# Designing a minibinder for rice Glutaredoxin-C13

The target is Glutaredoxin-C13 from Oryza sativa subsp. japonica.

Target sequence: MAEMVARLASERAVVVFTKSGCCMCTAVTTLLGELAVSAAVHELDREPLGKEMERELARRLYGSGGRGGPAVPAVFIGGSLVGSTSKVMAMHLKGELVPMLKNAGALWL

Starting binder: MDDEDEIIIVIFIAFIHFDKHILRHRDDDDIDEEEMEEILEEFFRQAREHFGLDEEDMRKIFRIAMEIFREMMQ

Predicted starting complex, target first:
Amino acid sequence: MAEMVARLASERAVVVFTKSGCCMCTAVTTLLGELAVSAAVHELDREPLGKEMERELARRLYGSGGRGGPAVPAVFIGGSLVGSTSKVMAMHLKGELVPMLKNAGALWL
Amino acid sequence: MDDEDEIIIVIFIAFIHFDKHILRHRDDDDIDEEEMEEILEEFFRQAREHFGLDEEDMRKIFRIAMEIFREMMQ
């Protein structure tokens, strides 16, 4: 499972894993769209192995044996997990997200 | 990240969420307060899973968001 998630997460400069009806996921993809980023979006509820992917994403976000949390949105930039909703939005408001996107080749401007 | 930073982030995300709903329903001119409340109730129901704010802070943010959006609809 980790290999499949890593492969999907590396297919573009920005990859986001989501679920239908997720307000936080919509907010993240909307922000990326306003920044003119073309992200690959994978809806887990449309994936055959979506439940297994969800467990792997939660493990990557929160670790094993710790208190869990929502597995989506999970944002990868340059193939590396950046985080979920609060991390991505915090980075943006601190002026850190756009430089990271540029360094990964996700922004042409 | 401290609680004040999270409050600001939740308000920002609420704005993105509400603005997207308004833009997607532009030919539906009358979003009444009840619809606005339903949109925000669902948003805050999900936000509780993503942020470590207590119920008092979440209620405060909900009231702020409702006031901002009410003014935007005038």

All structures and binding effects described here are computed, not measured.

## The target's Met89 helix and Pro70 loop

With valine in place of the binder's Ile9 and serine in place of His50, does binding go down?

Result: Yes, predicted binding falls sharply, and the mutant has no reliable pose. In the parent sequence, Ile9 rests on target Met89 and Ala90, while His50 lies against target Met24 and Pro70 and hydrogen-bonds to Thr85. Smaller side chains may leave these surfaces uncovered.

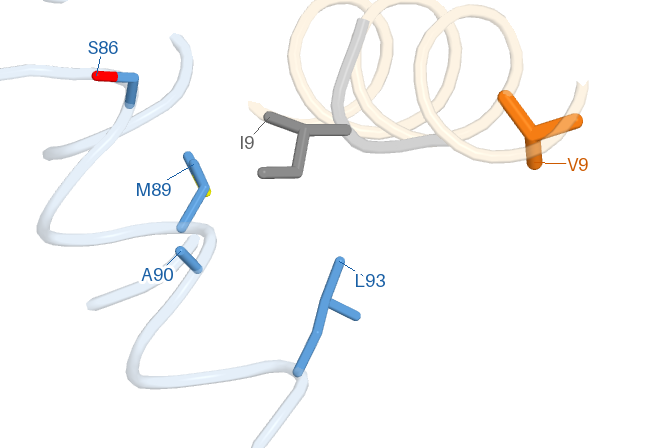
Valine in place of Ile9, overlaid on the parent pose near target Met89 and Ala90, with the old side chain gray, the new orange and target residues blue. Each close-up shows one of several predicted models, with close polar atoms joined by dashes; a bond that most other predictions lack is treated as absent in the text.

Do leucine in place of Ile16 and tyrosine in place of His50 make a better binder?

Result: No, a worse one is predicted. Tyr50 adds a hydrogen bond to target Ser84, but Leu16 gives up isoleucine's contact with target Ala27 and Thr30, and binder Lys20 loses its hydrogen bond to Thr30.

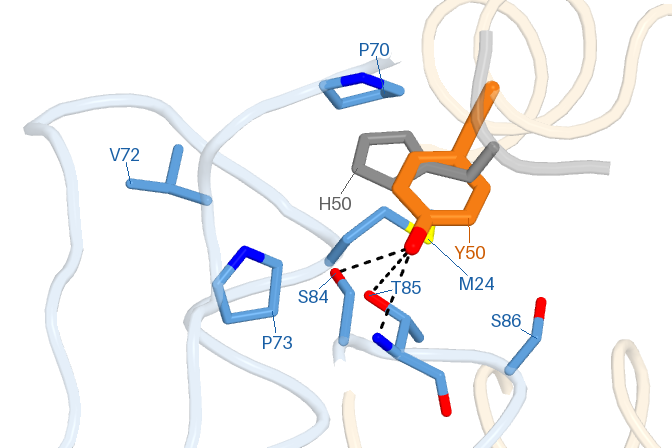
Tyrosine in place of His50, with target Met24, Pro70, Ser84 and Thr85.

Are asparagine in place of Met1 and tyrosine in place of Ala47 neutral for binding?

Result: No, they are predicted to be very detrimental, leaving no dependable pose. Met1 only grazes target Ser86 and Ala90, and Ala47 grazes target Met24, where a bulky ring may not fit.

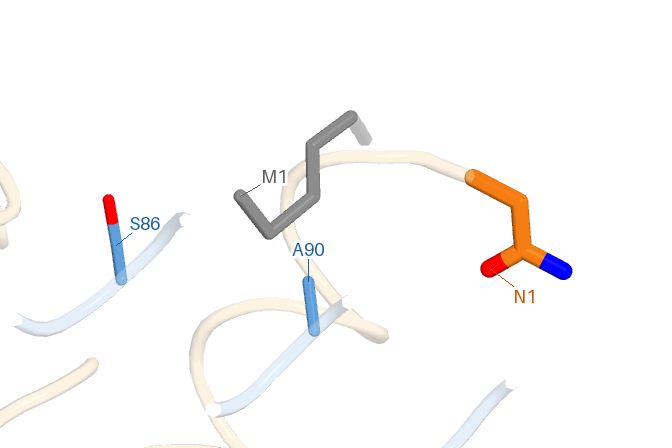
Asparagine in place of Met1, overlaid on the parent pose near target Ser86 and Ala90.

## The binder's first helix

With phenylalanine in place of His17 and tyrosine in place of His21, does binding drop?

Result: No, predicted binding rises, and this mutant becomes the parent sequence. Phe17 keeps histidine's contact with target Cys23 and reaches Thr26, which Tyr21 also covers where His21 had no lasting contact. The added nonpolar packing plausibly outweighs the loss of binder Lys20's hydrogen bond to target Thr30.

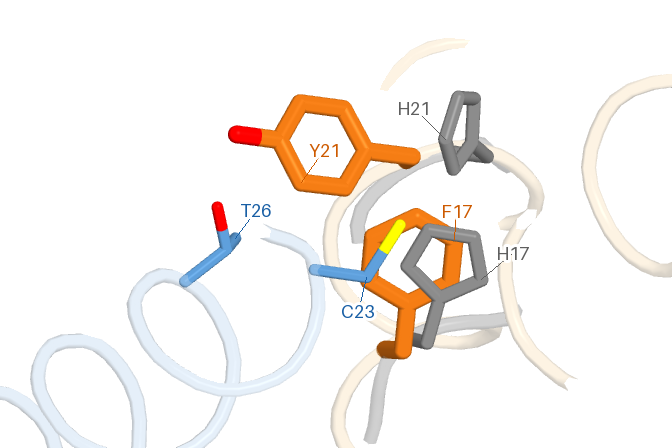
Phenylalanine in place of His17 and tyrosine in place of His21, with target Cys23 and Thr26.

Do glutamate in place of Asp5 and leucine in place of Phe12 improve the binder?

Result: Yes, in the prediction, and both are carried forward. Glu5 brushes target Lys94, whereas Asp5 had no stable contact. Leu12 keeps target Met89 but loses phenylalanine's contact with His92 and Leu93, so the contacts do not readily explain the gain.

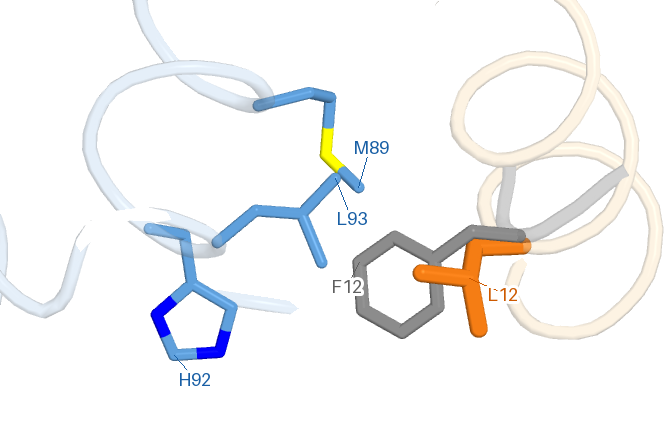
Leucine in place of Phe12, with target Met89, His92 and Leu93.

## The target's Met24 region and Thr30 helix

Is it neutral to put arginine in place of Glu42, tyrosine in place of His50 and valine in place of Phe69?

Result: No, computed binding is much weaker. Tyr50 packs against target Thr85 but lacks histidine's hydrogen bond to it. Position 42 still only skims target Cys23. Position 69 stays off the interface, though shrinking it could loosen the binder's fold.

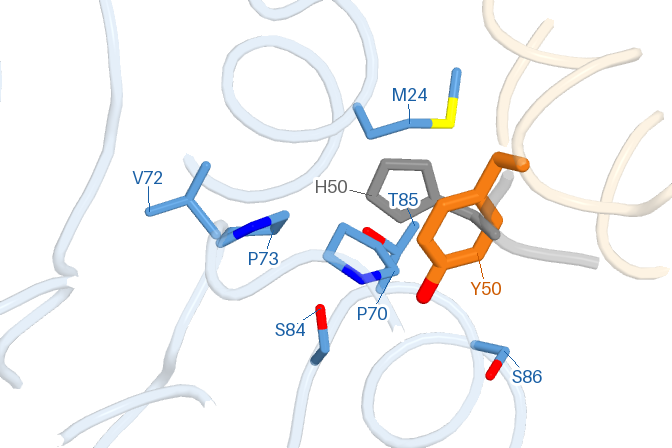
Tyrosine in place of His50, with target Met24, Pro70 and Thr85.

With tyrosine in place of Ile16 and tryptophan in place of Gln46, does binding weaken?

Result: Yes, greatly in the prediction, and the pose becomes uncertain. Ile16 sits against target Ala27, Thr30 and Leu31, and Gln46 hydrogen-bonds to the target backbone at Gly21 and Cys23. Large rings may crowd either site.

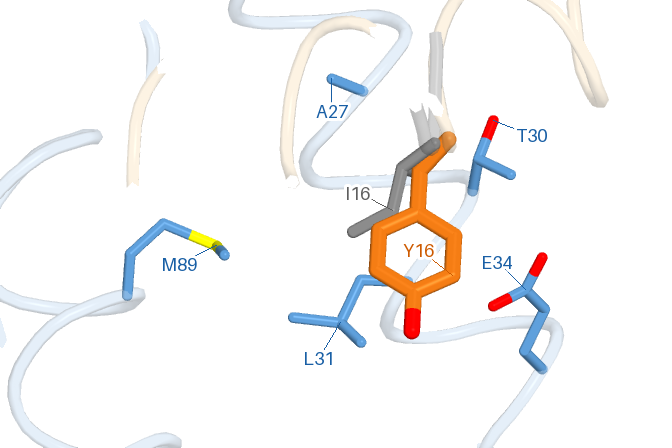
Tyrosine in place of Ile16, overlaid on the parent pose near target Ala27, Thr30 and Leu31.

In this parent sequence, do leucine in place of Ile16 and tyrosine in place of His50 make a better binder?

Result: No, a far worse one is predicted. Leu16 trades target Thr30 for Met89. Tyr50 hydrogen-bonds to target Ser84 instead of Thr85, while binder Lys20 leaves target Thr30 and binder Phe51 leaves Thr85.

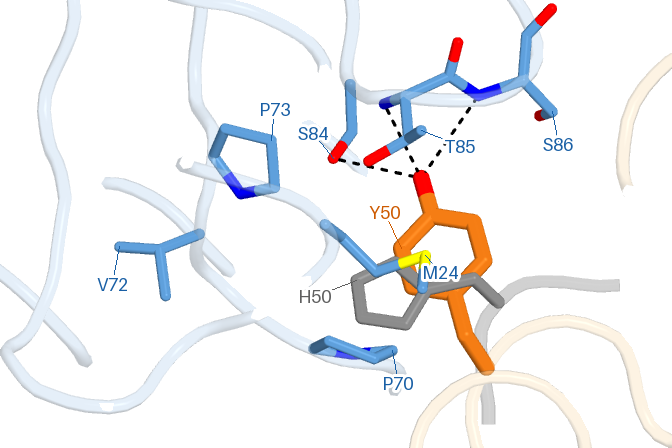
Tyrosine in place of His50, with target Pro70, Ser84 and Thr85.

Are lysine in place of Asp19 and tyrosine in place of His50 neutral changes?

Result: No, they lower predicted binding. Lys19 removes a like-charge pairing with target Glu34 but hardly reaches it. Tyr50 hydrogen-bonds to target Ser84 and the Thr85 backbone, while binder Phe51 again loses Thr85. Extra hydrogen bonds need not mean a better fit.

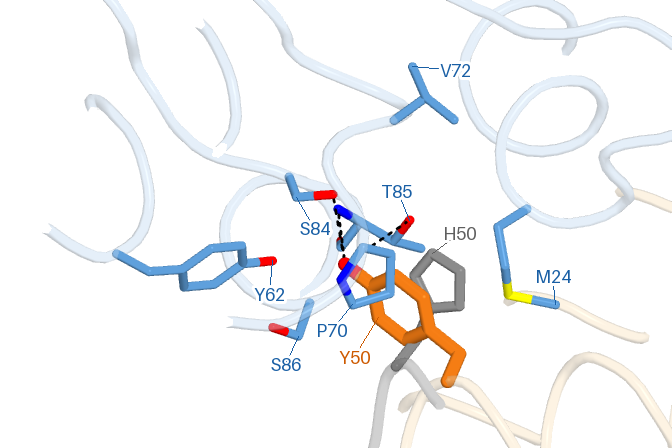
Tyrosine in place of His50, with target Met24, Ser84 and Thr85.

With aspartate in place of Ile9 and arginine in place of Gln46, does binding fall?

Result: Yes, predicted binding falls steeply, with no trustworthy pose. Aspartate brings a charge to the nonpolar patch of target Met89, Ala90 and Leu93, probably a costly place to bury one. Arginine may be too long to reproduce glutamine's backbone hydrogen bonds.

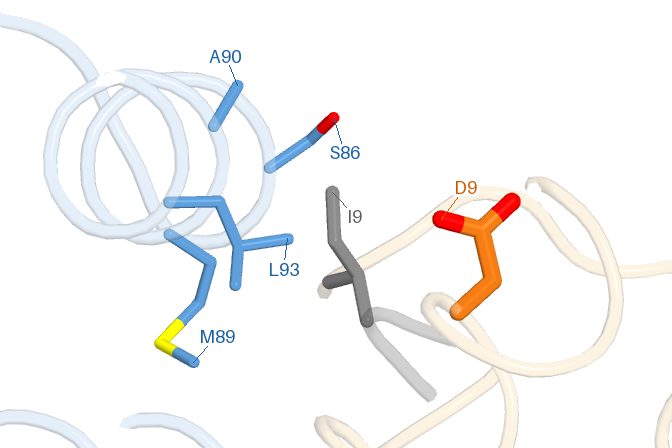
Aspartate in place of Ile9, overlaid on the parent pose near target Met89, Ala90 and Leu93.

Do leucine in place of Ile16, lysine in place of Asp19 and glycine in place of Lys20 improve the binder?

Result: Yes, predicted binding improves, giving a new parent sequence. Lys19 turns likely repulsion from target Glu34 into a salt bridge and covers target Thr30, which Gly20 largely vacates. Leu16 touches target Ala27, Leu31 and Met89. Leu16 and Lys19 each fared poorly alongside Tyr50, suggesting that the tyrosine was a liability, that Gly20 makes useful room, or both.

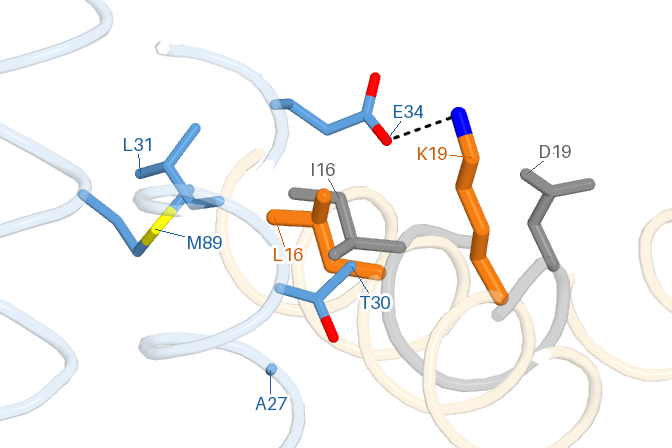
Leucine in place of Ile16 and lysine in place of Asp19, with target Ala27, Thr30, Leu31, Glu34 and Met89.

## Around the target's Cys23

Are methionine in place of Gln46 and tyrosine in place of Phe51 neutral for binding?

Result: No, the predicted loss is large. Met46 lies on target Met24 and cannot make glutamine's backbone hydrogen bonds. Tyr51 swaps packing on target Ser86 for a hydrogen bond, and binder Ile9 comes away from target Met89.

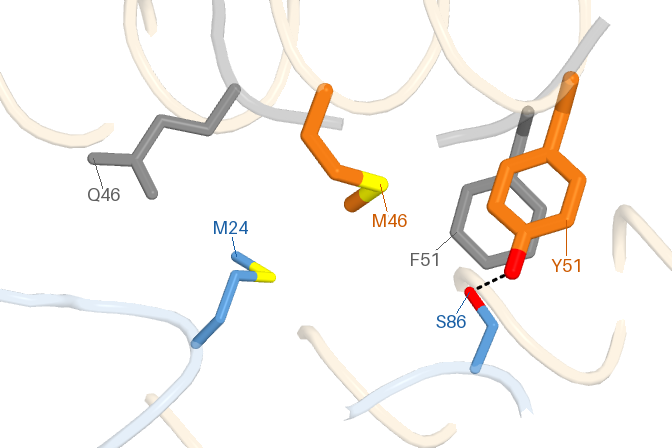
Methionine in place of Gln46 and tyrosine in place of Phe51, with target Met24 and Ser86, the parent overlaid on the mutant pose.

With tyrosine in place of Phe17, alanine in place of Glu42 and leucine in place of Glu49, does binding decline?

Result: Yes, computed binding declines sharply. Tyr17 keeps target Cys23 and Thr26, and positions 42 and 49 remain marginal. Binder Ile13 loses target Ala27 and binder Lys19 loses Thr30, but these shifts hardly explain so large a drop.

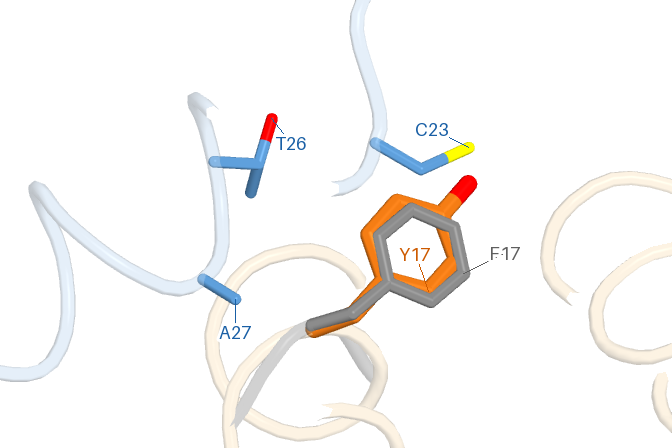
Tyrosine in place of Phe17, with target Cys23, Thr26 and Ala27.

Do asparagine in place of Lys19, phenylalanine in place of Glu42 and isoleucine in place of Phe51 make a better binder?

Result: No, a much worse one is predicted, without a settled pose. Uncharged asparagine cannot keep the salt bridge to target Glu34. Phe51's packing on target Ser86 may also suffer, and Phe42 adds bulk near target Cys23.

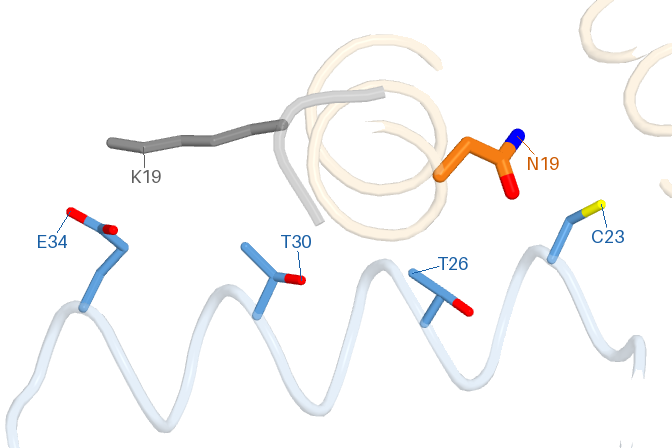
Asparagine in place of Lys19, overlaid on the parent pose near target Thr30 and Glu34.

Is tyrosine in place of both Gln46 and Glu49 a neutral change?

Result: No, it is predicted to be highly detrimental. Tyr46 abandons target Gly21 and Cys23 for Met24, Thr85 and the Ser86 backbone. Tyr49 goes from glutamate's faint touch on target Pro70 to a hydrogen bond with the Gly68 backbone. Binder His50 loses target Met24, suggesting a less favorable seating.

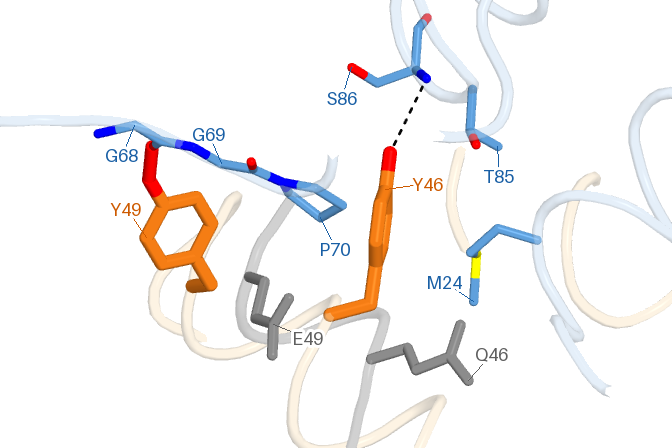
Tyrosine in place of Gln46 and Glu49, with target Met24, Gly68, Thr85 and Ser86, the parent overlaid on the mutant pose.

## The center and edges of the interface

With lysine in place of Ile7 and serine in place of Ile13, does binding go down?

Result: No, predicted binding goes up, and both mutations join the parent sequence. Position 7 stays clear of the target. Ile13 was nestled among target Met24, Ala27, Thr85 and Met89, whereas Ser13 makes only glancing contact. Binder Phe51 now reaches Met24, so the smaller residue may let its neighbors settle.

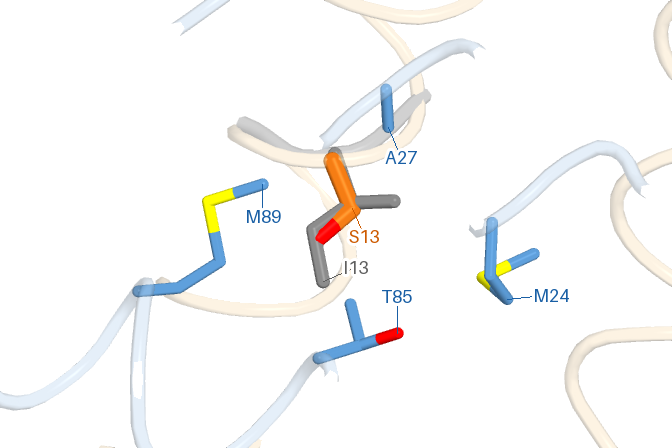
Serine in place of Ile13, with target Met24, Ala27, Thr85 and Met89.

Do tyrosine in place of Ile9, asparagine in place of Gln46 and valine in place of Glu49 improve the binder?

Result: No, predicted binding is weaker. Tyr9 adds target Leu93 to Met89 and Ala90, and Val49 packs against target Pro70. Asn46, however, loses the hydrogen bonds to target Gly21 and Cys23, probably because it is shorter than glutamine.

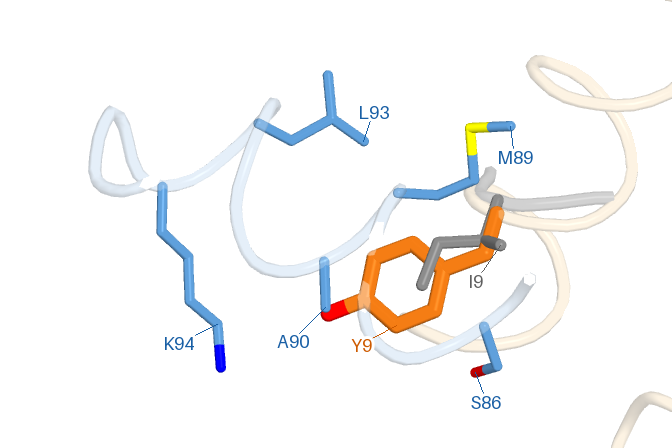
Tyrosine in place of Ile9, with target Met89, Ala90 and Leu93.

Are phenylalanine in place of Arg24 and valine in place of Gln46 neutral?

Result: No, computed binding is far weaker. Phe24 loses arginine's slight contact with target Thr26. Val46, with no polar side-chain group, loses the backbone hydrogen bonds, and binder Phe43 also leaves target Cys23.

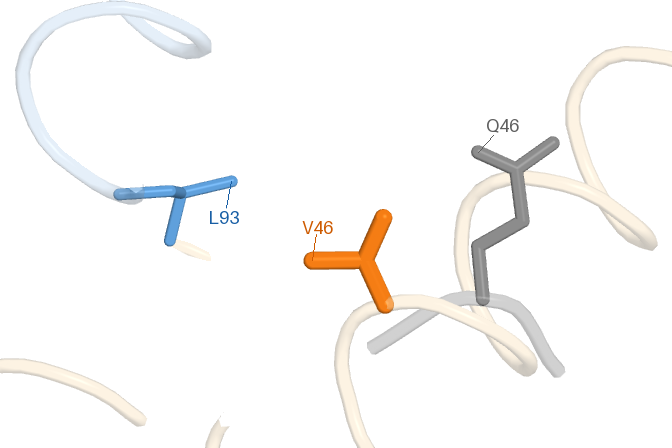
Valine in place of Gln46, with target Leu93, the parent overlaid on the mutant pose.

## What the target asks of a binder

The best design is the mutant that introduces Lys7 and Ser13. It is predicted to bind far better than the starting binder, with a confidently modelled interface.

Final sequence: MDDEEEKIIVILSAFLFFKGYILRHRDDDDIDEEEMEEILEEFFRQAREHFGLDEEDMRKIFRIAMEIFREMMQ

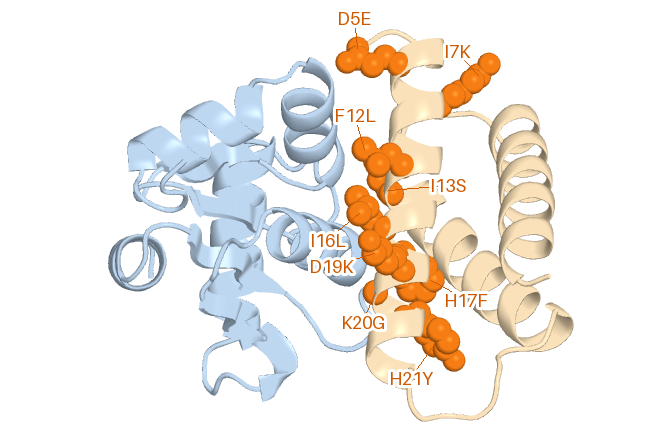
The final complex, with the target pale blue, the binder pale orange and side chains that differ from the start as orange spheres.

The predictions favor nonpolar side chains along the binder's first helix: Ile9 and Leu12 around target Met89, Leu16 against target Ala27 and Leu31, and Phe17 over target Cys23 and Thr26. They also favor a positive charge at 19 opposite target Glu34, and accept small residues at 13 and 20.

Further along the binder, they favor Phe43, His50 and Phe51 around target Met24, and Gln46 hydrogen-bonding to the target backbone at Gly21 and Cys23. Every mutant replacing Gln46, His50, Ile9 or Phe51 is predicted to bind worse, although each carries other mutations, so individual blame is inferred. The predictions argue against losing glutamine's reach and polarity at 46, tyrosine at 50, a charge at 9 and an acid facing target Glu34.